Biochemist: The target is UPF0102 protein KJ859_02245, from the Patescibacteria group: MPNSKEIGEIGEEIARRYLEEKGYKILTKNFFKTANGLKIGEIDIVAQKQGVIIFFEVKTLSNGTRFAPESKINFQKQGKISKIAQIWLDENSVPQESLWQIDALAIVLDFCSRKARISHFQNI

The starting nanobody is: QVQLQESGGGLVQAGGSLRLSCAASGSSISSYYVGWYRQAPGKQREFVAISGRVQPRYAGSVKGRFTISRDNAKNTVYLQMNSLEPEDTAVYYCNVFTRSSEYWGQGTQVTVSA

Backbone model:
């Protein structure tokens, strides 16, 4: 059984493939901010579709949890994601009027069947 | 390297307005992103507003009532707070940041009475 770090890495790769299959162009993965040499925040995937830049938080659970994956989405985290997104937009010289949003992907992995269930929550 | 000092807090009745200021010293903040956070007693510090080059973003609870702005010539960040409610009572903190650095003020108390 993979550990929690490995589960997250598997989920992020599944998310990348899902988004590409849905027509998203992947721009950046694992964009993070540090302070005093420590990572203090991260956006898992930055993608673009139809001229809109989307910042993704990816949450992955293994099969066997009784809770829906979306219960892991922390809405109090929006301020941290917005801060990191502003840095990314600036570093990539995105025009002031460009549209962007924050989405979440909730992924449940079933290692026995090797299947994944993906839920996409837009504009959170 | 950057020091921040908030001011403009105080006691105000519900429906009133306050303008918070955050004076920066030590270095220019023109290349920094700016934000406001708040902490009510017994709660975690929460996001209020953030500004940068694209457009500001606000917490849902303050959208339409609060406006973040800055004056780079005065090296100062502002938060205009209108239509205040008792639930807005908190210590408000100014924040400036880059990808590799982050500075916080000491906070200013805002108290909104019914």
């Amino acid at each position: 059984m993979p550990n929690s770090k490995e589960i997250g890495e598997i989920g992020e790769e599944i998310a990348r493939r899902y988004l590409e299959e849905k027509g998203y162009k992947i721009l950046t993965k694992n964009f993070f901010k540090t302070a005093n040499g420590l990572k203090i925040g991260e956006i898992d995937i930055v993608a673009q579709k139809q001229g809109v830049i989307i910042f993704f938080e990816v949450k992955t659970l293994s099969n066997g949890t009784r809770f829906a994956p979306e219960s892991k989405i922390n809405f109090q985290k929006q301020g941290k994601i917005s801060k990191i997104a502003q840095i990314w937009l600036d570093e990539n010289s995105v025009p002031q009027e460009s549209l962007w949003q924050i989405d979440a992907l909730a992924i449940v992995l079933d290692f026995c069947s090797r299947k994944a269930r993906i839920s996409h929550f837009q504009n959170i | 390297q950057v020091q921040l000092q908030e001011s403009g807090g105080g006691l105000v009745q519900a429906g009133g307005s306050l303008r918070l200021s955050c004076a920066a010293s030590g270095s220019s903040i023109s290349s920094y992103y700016v934000g406001w956070y708040r902490q009510a007693p017994g709660k975690q510090r929460e996001f209020v507003a953030i500004s940068g080059r694209v457009q500001p973003r606000y917490a849902g609870s303050v959208k339409g009532r609060f406006t973040i702005s800055r004056d780079n010539a005065k090296n100062t960040v502002y938060l205009q707070m209108n239509s205040l409610e008792p639930e807005d009572t908190a210590v408000y903190y100014c924040n400036v940041f880059t990808r590799s650095s982050e500075y916080w003020g000491q906070g200013t108390q805002v108290t909104v009475s019914a």

Where does it sit?

Structural biologist: Mainly along the target helix bearing Ser82, Lys83, Gln86, Ile87 and Asp90, with CDR3 reaching the strand around target Lys33. Numbering is sequential along each chain, without an antibody scheme. All structures and outcomes here are computed, and none is confirmed by experiment.

Biochemist: What do Y33V, R99S and S101G do in the first trial?

Structural biologist: Binder Tyr33 touches target Gln86, Ile87 and Asp90, Arg99 forms a salt bridge with target Glu91, and Ser101's backbone hydrogen-bonds to target Lys33. The combination is predicted to be severely damaging. No reliable pose emerges, so blame cannot be assigned.

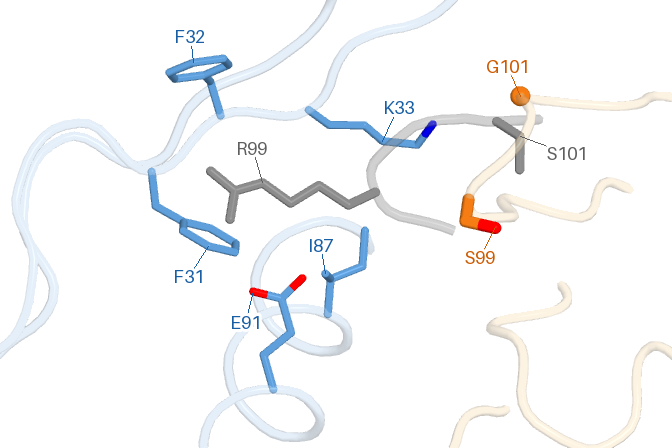
R99S and S101G overlaid near target Lys33 and Glu91, with old side chains gray, new ones orange and target residues blue. Each close-up shows one of several predicted models, with close polar atoms joined by dashes; the text follows the consensus of the predictions, so the two can differ.

Biochemist: And Q55R with F97Y?

Structural biologist: Binder Gln55 grazes target Gln86 and Trp100, while Phe97 rests against target Lys33, Lys83 and Ile87. The pair is expected to help and becomes the baseline, the design to beat. Arg55's backbone hydrogen-bonds to target Gln86, and Tyr97 to target Lys83's backbone. Either bond could contribute.

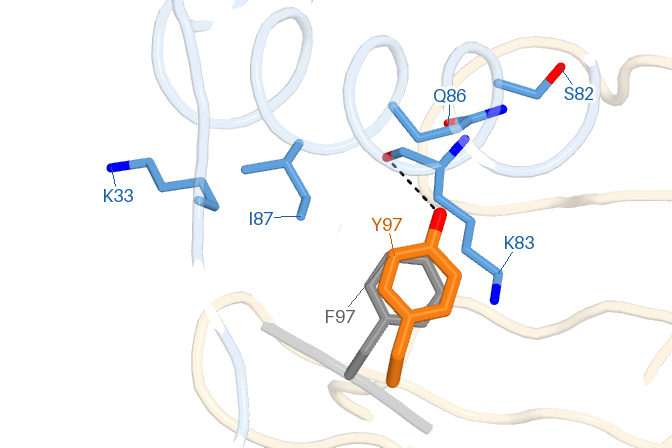
F97Y beside target Lys33, Lys83 and Ile87.

Biochemist: What about G52L and S101N?

Structural biologist: Binder Gly52 and Ser101 only brush target Gln86 and Ala35, respectively. This variant underperforms badly in silico, with no dependable pose. Position 52 may lack room for a side chain.

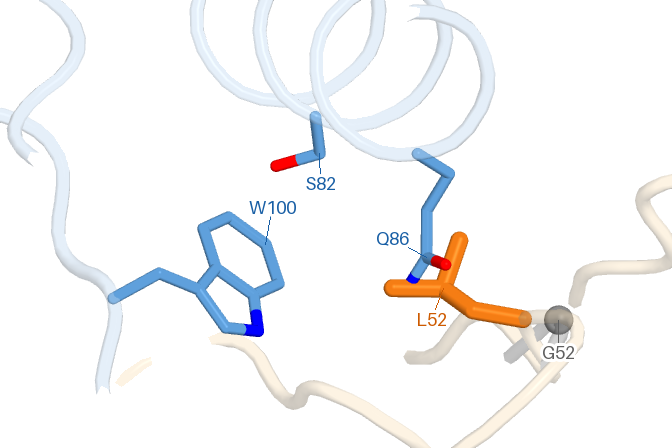
G52L overlaid near target Ser82, Gln86 and Trp100.

Biochemist: How do Y33V, V34F and E102D fare?

Structural biologist: Binder Tyr33 hydrogen-bonds to target Asp90, Val34 has no steady contact, and Glu102 pairs with target Lys83. The trio is predicted to boost binding greatly and is carried forward. Val33 still touches target Gln86 and Ile87, while Asp102 keeps the salt bridge and adds target Ala35. Phe34 makes no lasting contact. Shorter side chains at 33 and 102 may let the surfaces settle together, though no mutation earns separate credit.

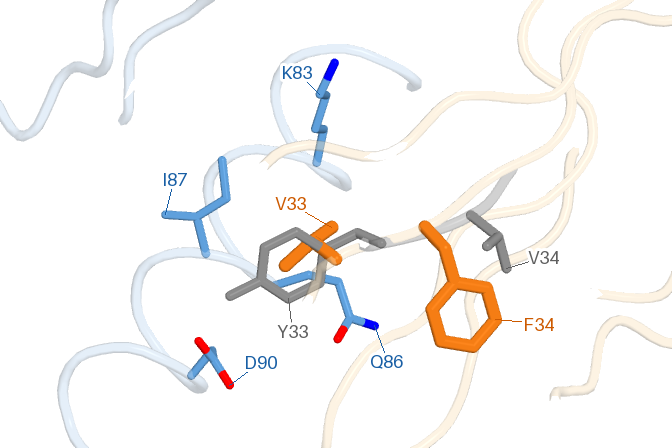
Y33V and V34F with target Gln86, Ile87 and Asp90.

Biochemist: And R53K with R57F?

Structural biologist: Binder Arg53 lies against target Leu89, Asp90 and Ser93 and hydrogen-bonds to Val94's backbone; binder Arg57 hydrogen-bonds to target Ser82. These mutations are expected to hurt. Lys53 hardly reaches the target, and Phe57 packs without the bond, suggesting that arginine's reach or polar tip matters at one or both positions.

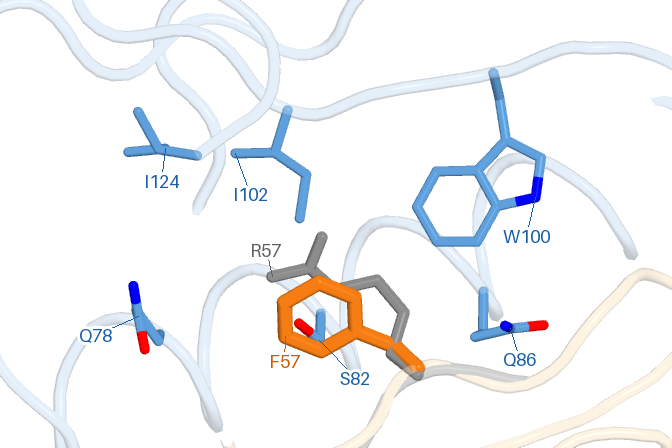
R57F beside target Ser82, Trp100 and Ile102.

Biochemist: What about S51N, V54Y and D102Y?

Structural biologist: Binder Ser51 skims target Gln86, Val54 contacts target Leu89 and Trp100, and Asp102 pairs with target Lys83. The set is predicted to diminish binding sharply. Its placement is uncertain, but added bulk or lost charge could be responsible.

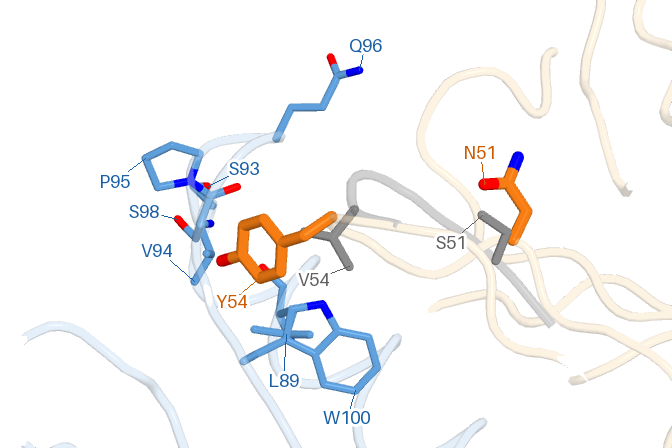
V54Y and S51N overlaid near target Leu89 and Trp100.

Biochemist: What do S31A and I50A do?

Structural biologist: Binder Ser31 grazes target Asp90, and Ile50 covers target Ser82, Lys83 and Gln86. The pair is expected to hurt greatly and gives no trustworthy pose. Alanine at 50 may leave a gap against the helix.

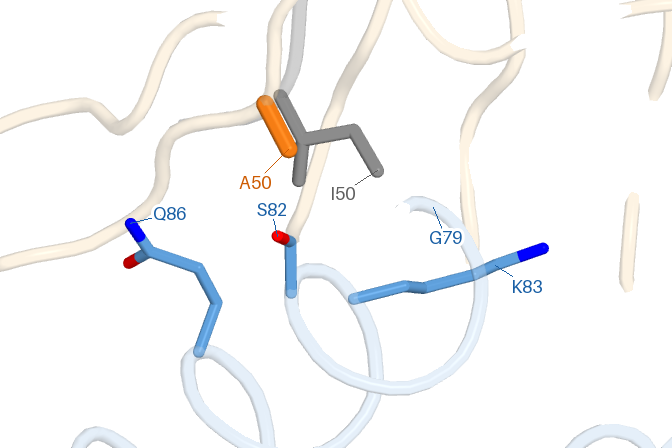
I50A beside target Ser82, Lys83 and Gln86.

Biochemist: And V33R with R55K?

Structural biologist: Binder Val33 rests on target Gln86 and Ile87, and Arg55 hydrogen-bonds to target Trp100's backbone. The pair is predicted to be severely damaging, leaving the pose unresolved. Arginine's charge may suit position 33 poorly, or lysine may miss that bond.

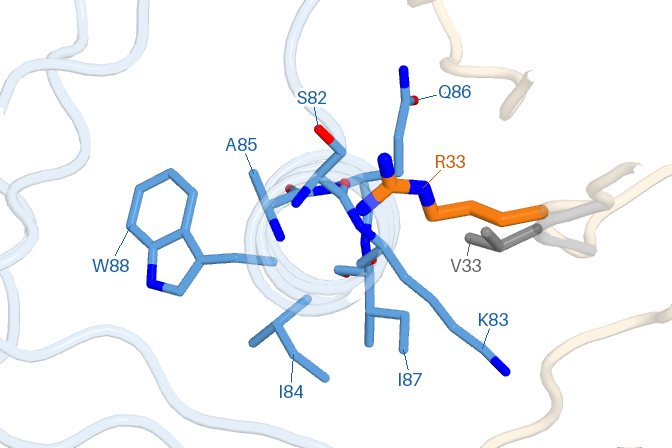
V33R overlaid near target Lys83, Gln86 and Ile87.

Biochemist: And R57A alone?

Structural biologist: Binder Arg57 bonds to target Ser82 and leans on Trp100 and Ile102. The mutation is predicted to be tolerated, without gain, so the baseline stays. Ala57 makes only glancing contact, so the arginine seems dispensable. That points toward R53K as the earlier problem, although Phe57 could carry its own cost.

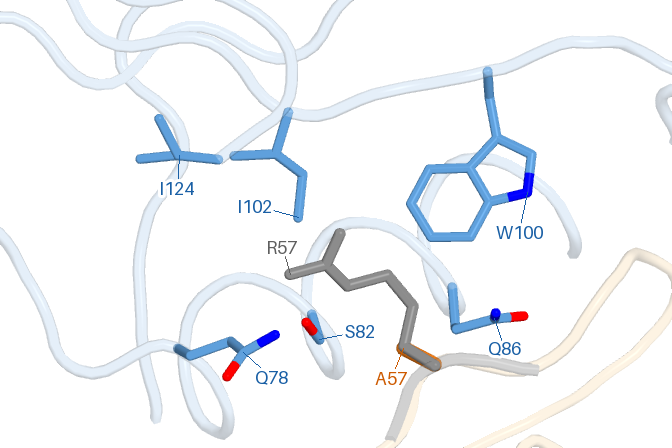
R57A beside target Ser82, Trp100 and Ile102.

Biochemist: How about S31T, Y97W and S101A?

Structural biologist: Binder Ser31 and Ser101 touch the target lightly, whereas Tyr97 now contacts target Lys33, Ile40 and Ile87 and hydrogen-bonds to Thr34's backbone. The variant underperforms heavily in silico and cannot be placed reliably. Tryptophan may fit poorly, being larger and lacking the hydroxyl.

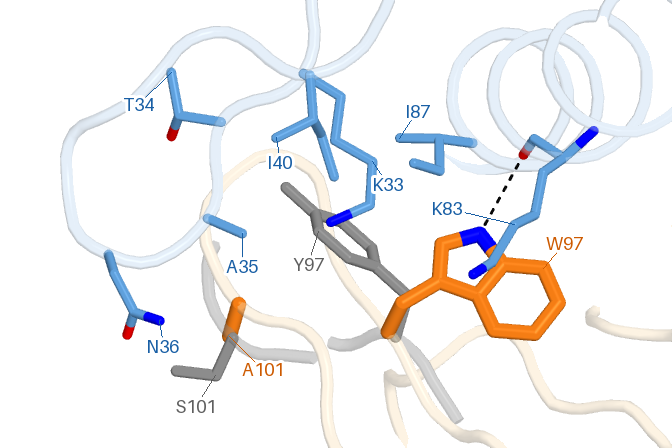
Y97W and S101A near target Thr34, Ile40 and Ile87.

Biochemist: And T98S?

Structural biologist: Binder Thr98 has no persistent target contact. The mutation is predicted to be tolerated but is not kept. Ser98 also stays clear, which probably explains the unchanged result.

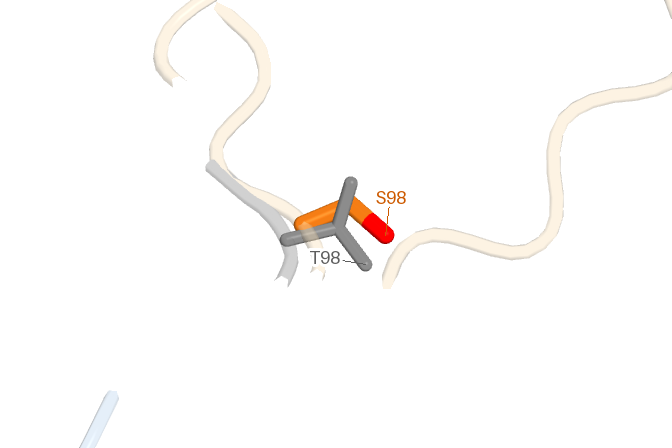
T98S, with no target residue close enough to draw.

Biochemist: What about S100E with D102G?

Structural biologist: Binder Ser100 shares a backbone hydrogen bond with target Asn36, and Asp102 pairs with target Lys83. The mutations are predicted to diminish binding greatly. No credible pose results; glycine's inability to form the salt bridge is one possible cause.

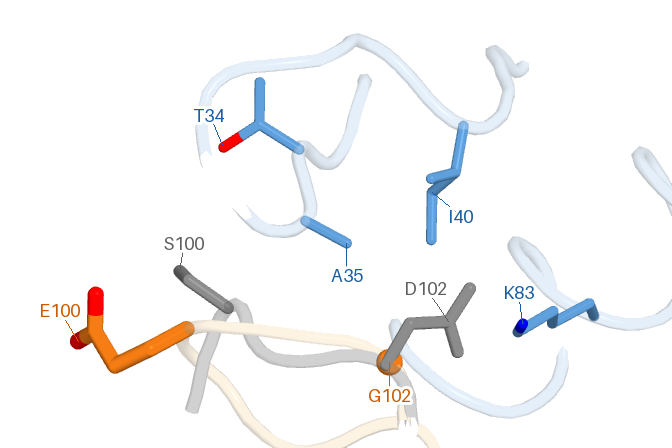
D102G and S100E overlaid near target Ala35 and Lys83.

Biochemist: What does I29L do?

Structural biologist: Binder Ile29 makes no lasting target contact. The variant outperforms the baseline in silico and replaces it. Leu29 makes none either, but binder Ser31 gains a hydrogen bond to target Asp90, perhaps because CDR1 shifts.

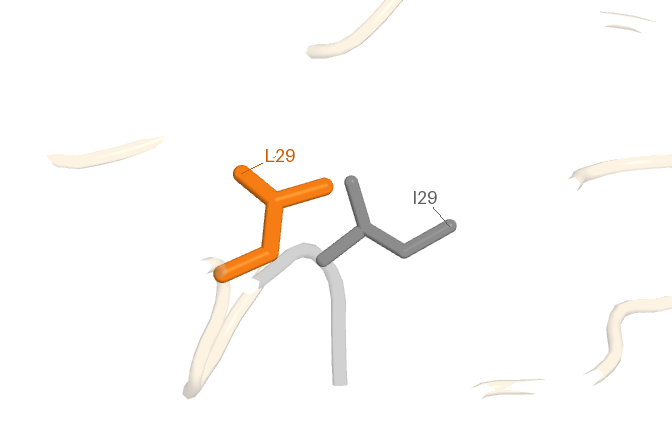
I29L, with no target residue near enough to show.

Biochemist: And G52K with Y97G?

Structural biologist: Binder Gly52's backbone now hydrogen-bonds to target Gln86, while Tyr97 lies against target Ile40, Lys83 and Ile87. The pair is expected to hurt badly, and its pose is uncertain. Crowding at 52 and losing the ring at 97 are both plausible causes.

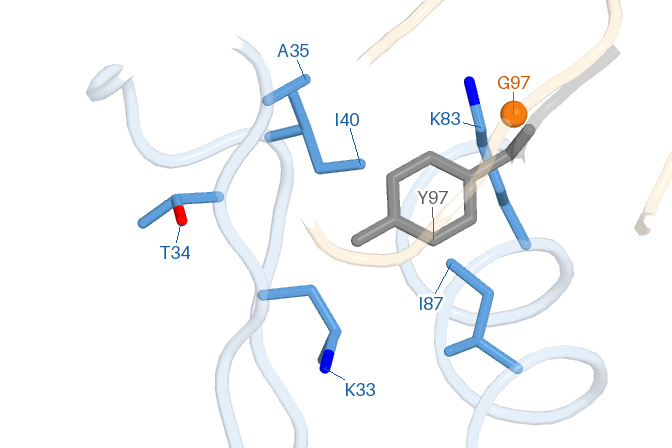
Y97G overlaid near target Ile40, Lys83 and Ile87.

Biochemist: How do I50Q and S100Y fare?

Structural biologist: Binder Ile50 covers target Gly79, Ser82, Lys83 and Gln86; Ser100 skims target Thr34 through Asn36. The variant underperforms severely in silico, without a settled pose. Glutamine may be too polar, or tyrosine too bulky.

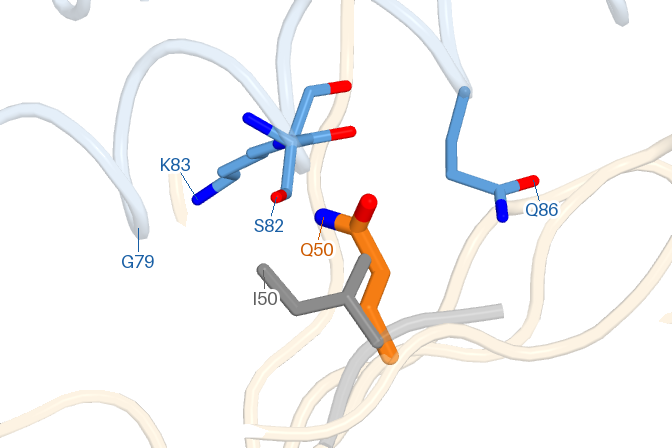
I50Q overlaid near target Gly79, Ser82, Lys83 and Gln86.

Biochemist: And V33L with S100D?

Structural biologist: Binder Val33 sits against target Gln86 and Ile87, and Ser100 brushes target Asn36. The pair is predicted to be highly damaging. Leu33 keeps those contacts and Asp100 gains a salt bridge with target Lys33, but binder Ile50 and Gly52 lose their contacts with target Gln86, and Ser31 its bond to target Asp90. Leucine may push its neighbours off the helix.

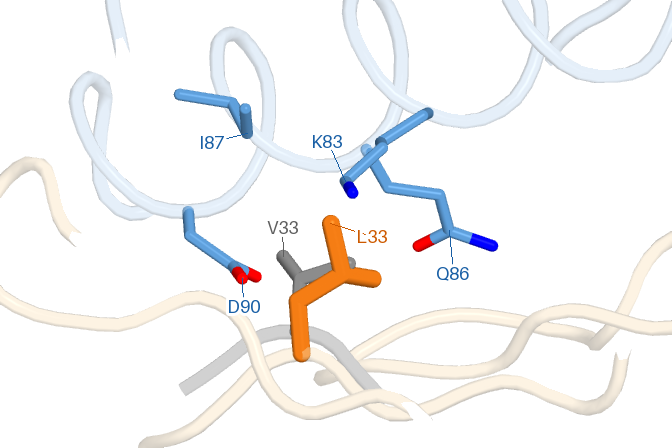
V33L beside target Gln86, Ile87 and Asp90.

Biochemist: What about I50L, N95Q and Y97F?

Structural biologist: Binder Ile50 lies on the helix, Asn95 hydrogen-bonds to target Lys83, and Tyr97 to target Thr34's backbone. The set is predicted to diminish binding steeply, with no reliable placement. Altered shapes or the missing hydroxyl could be responsible.

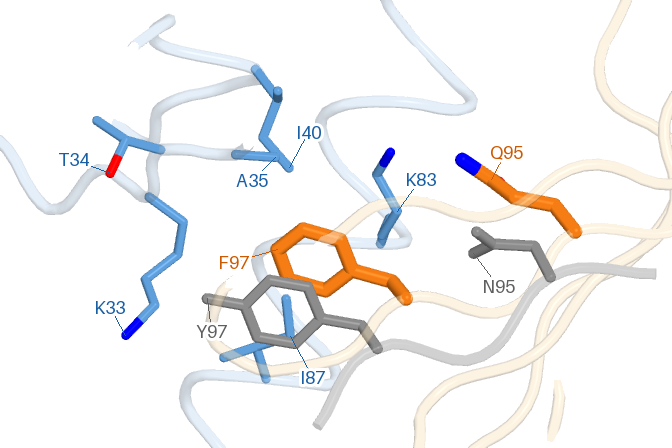
Y97F and N95Q near target Thr34, Lys83 and Ile87.

Biochemist: And V54I?

Structural biologist: Binder Val54 nestles against target Leu89, Gln96 and Trp100. This mutation alone is expected to hurt greatly. Ile54 loses target Trp100, and binder Arg53, Arg55 and Arg57 each lose some packing, suggesting that even one extra carbon displaces CDR2.

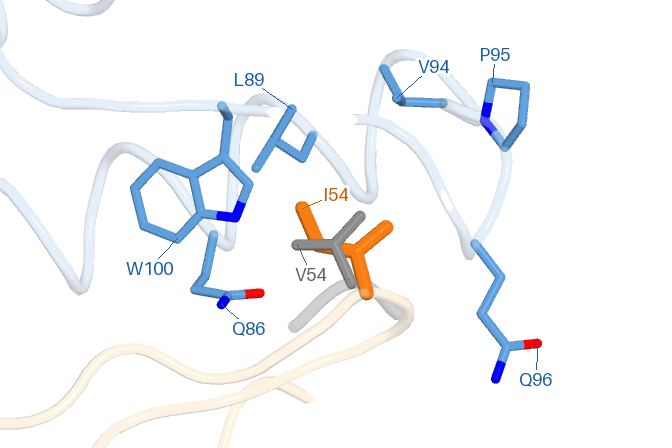
V54I beside target Leu89, Gln96 and Trp100.

Biochemist: What do S31H and R53Q do?

Structural biologist: Binder Ser31 hydrogen-bonds to target Asp90, and Arg53 to target Val94's backbone. The pair underperforms badly in silico. His31 holds no contact and Gln53 merely grazes the target, so either lost bond may matter.

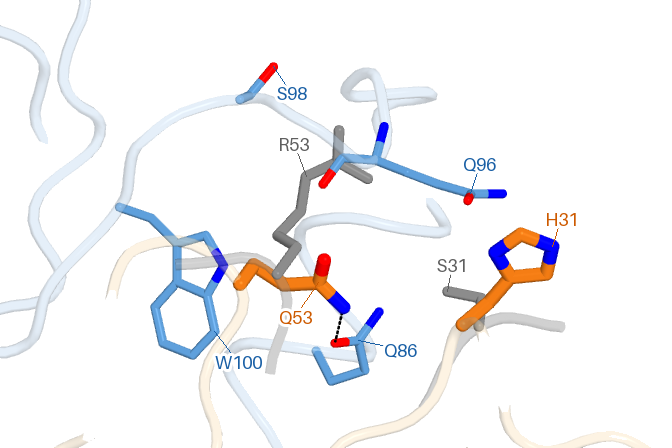
R53Q and S31H overlaid near target Gln86, Gln96 and Trp100.

Biochemist: Which design is best overall?

Structural biologist: The one carrying I29L, Y33V, V34F, Q55R, F97Y and E102D, which far outperforms the start in silico and has a confidently predicted interface: QVQLQESGGGLVQAGGSLRLSCAASGSSLSSYVFGWYRQAPGKQREFVAISGRVRPRYAGSVKGRFTISRDNAKNTVYLQMNSLEPEDTAVYYCNVYTRSSDYWGQGTQVTVSA

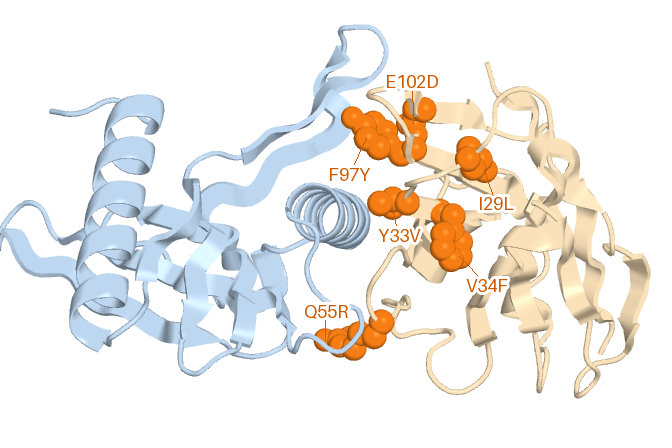
The final complex, with the target pale blue, the binder pale orange and mutated side chains as orange spheres.

Biochemist: What does this target want from a binder?

Structural biologist: The predictions favor closely fitting aliphatic side chains: binder Val33 and Ile50 on the helix around target Gln86, and Val54 against target Leu89 and Trp100. Around target Lys83, they favor binder Asp102's negative charge, Asn95's hydrogen bond and Tyr97's ring, with its hydroxyl available to target Thr34's backbone. They also favor binder Ser31 facing target Asp90, Leu29 nearby, glycine at 52, and arginines at 53 and 55 reaching the target's backbone.

Binder positions 57 and 98 appear more forgiving. The predictions argue against enlarging 52 or 54, replacing Val33, Ile50 or Tyr97, or removing the acid at 102. Of those warnings, only the one at 54 rests on an isolated mutation; the others are inferred from combinations.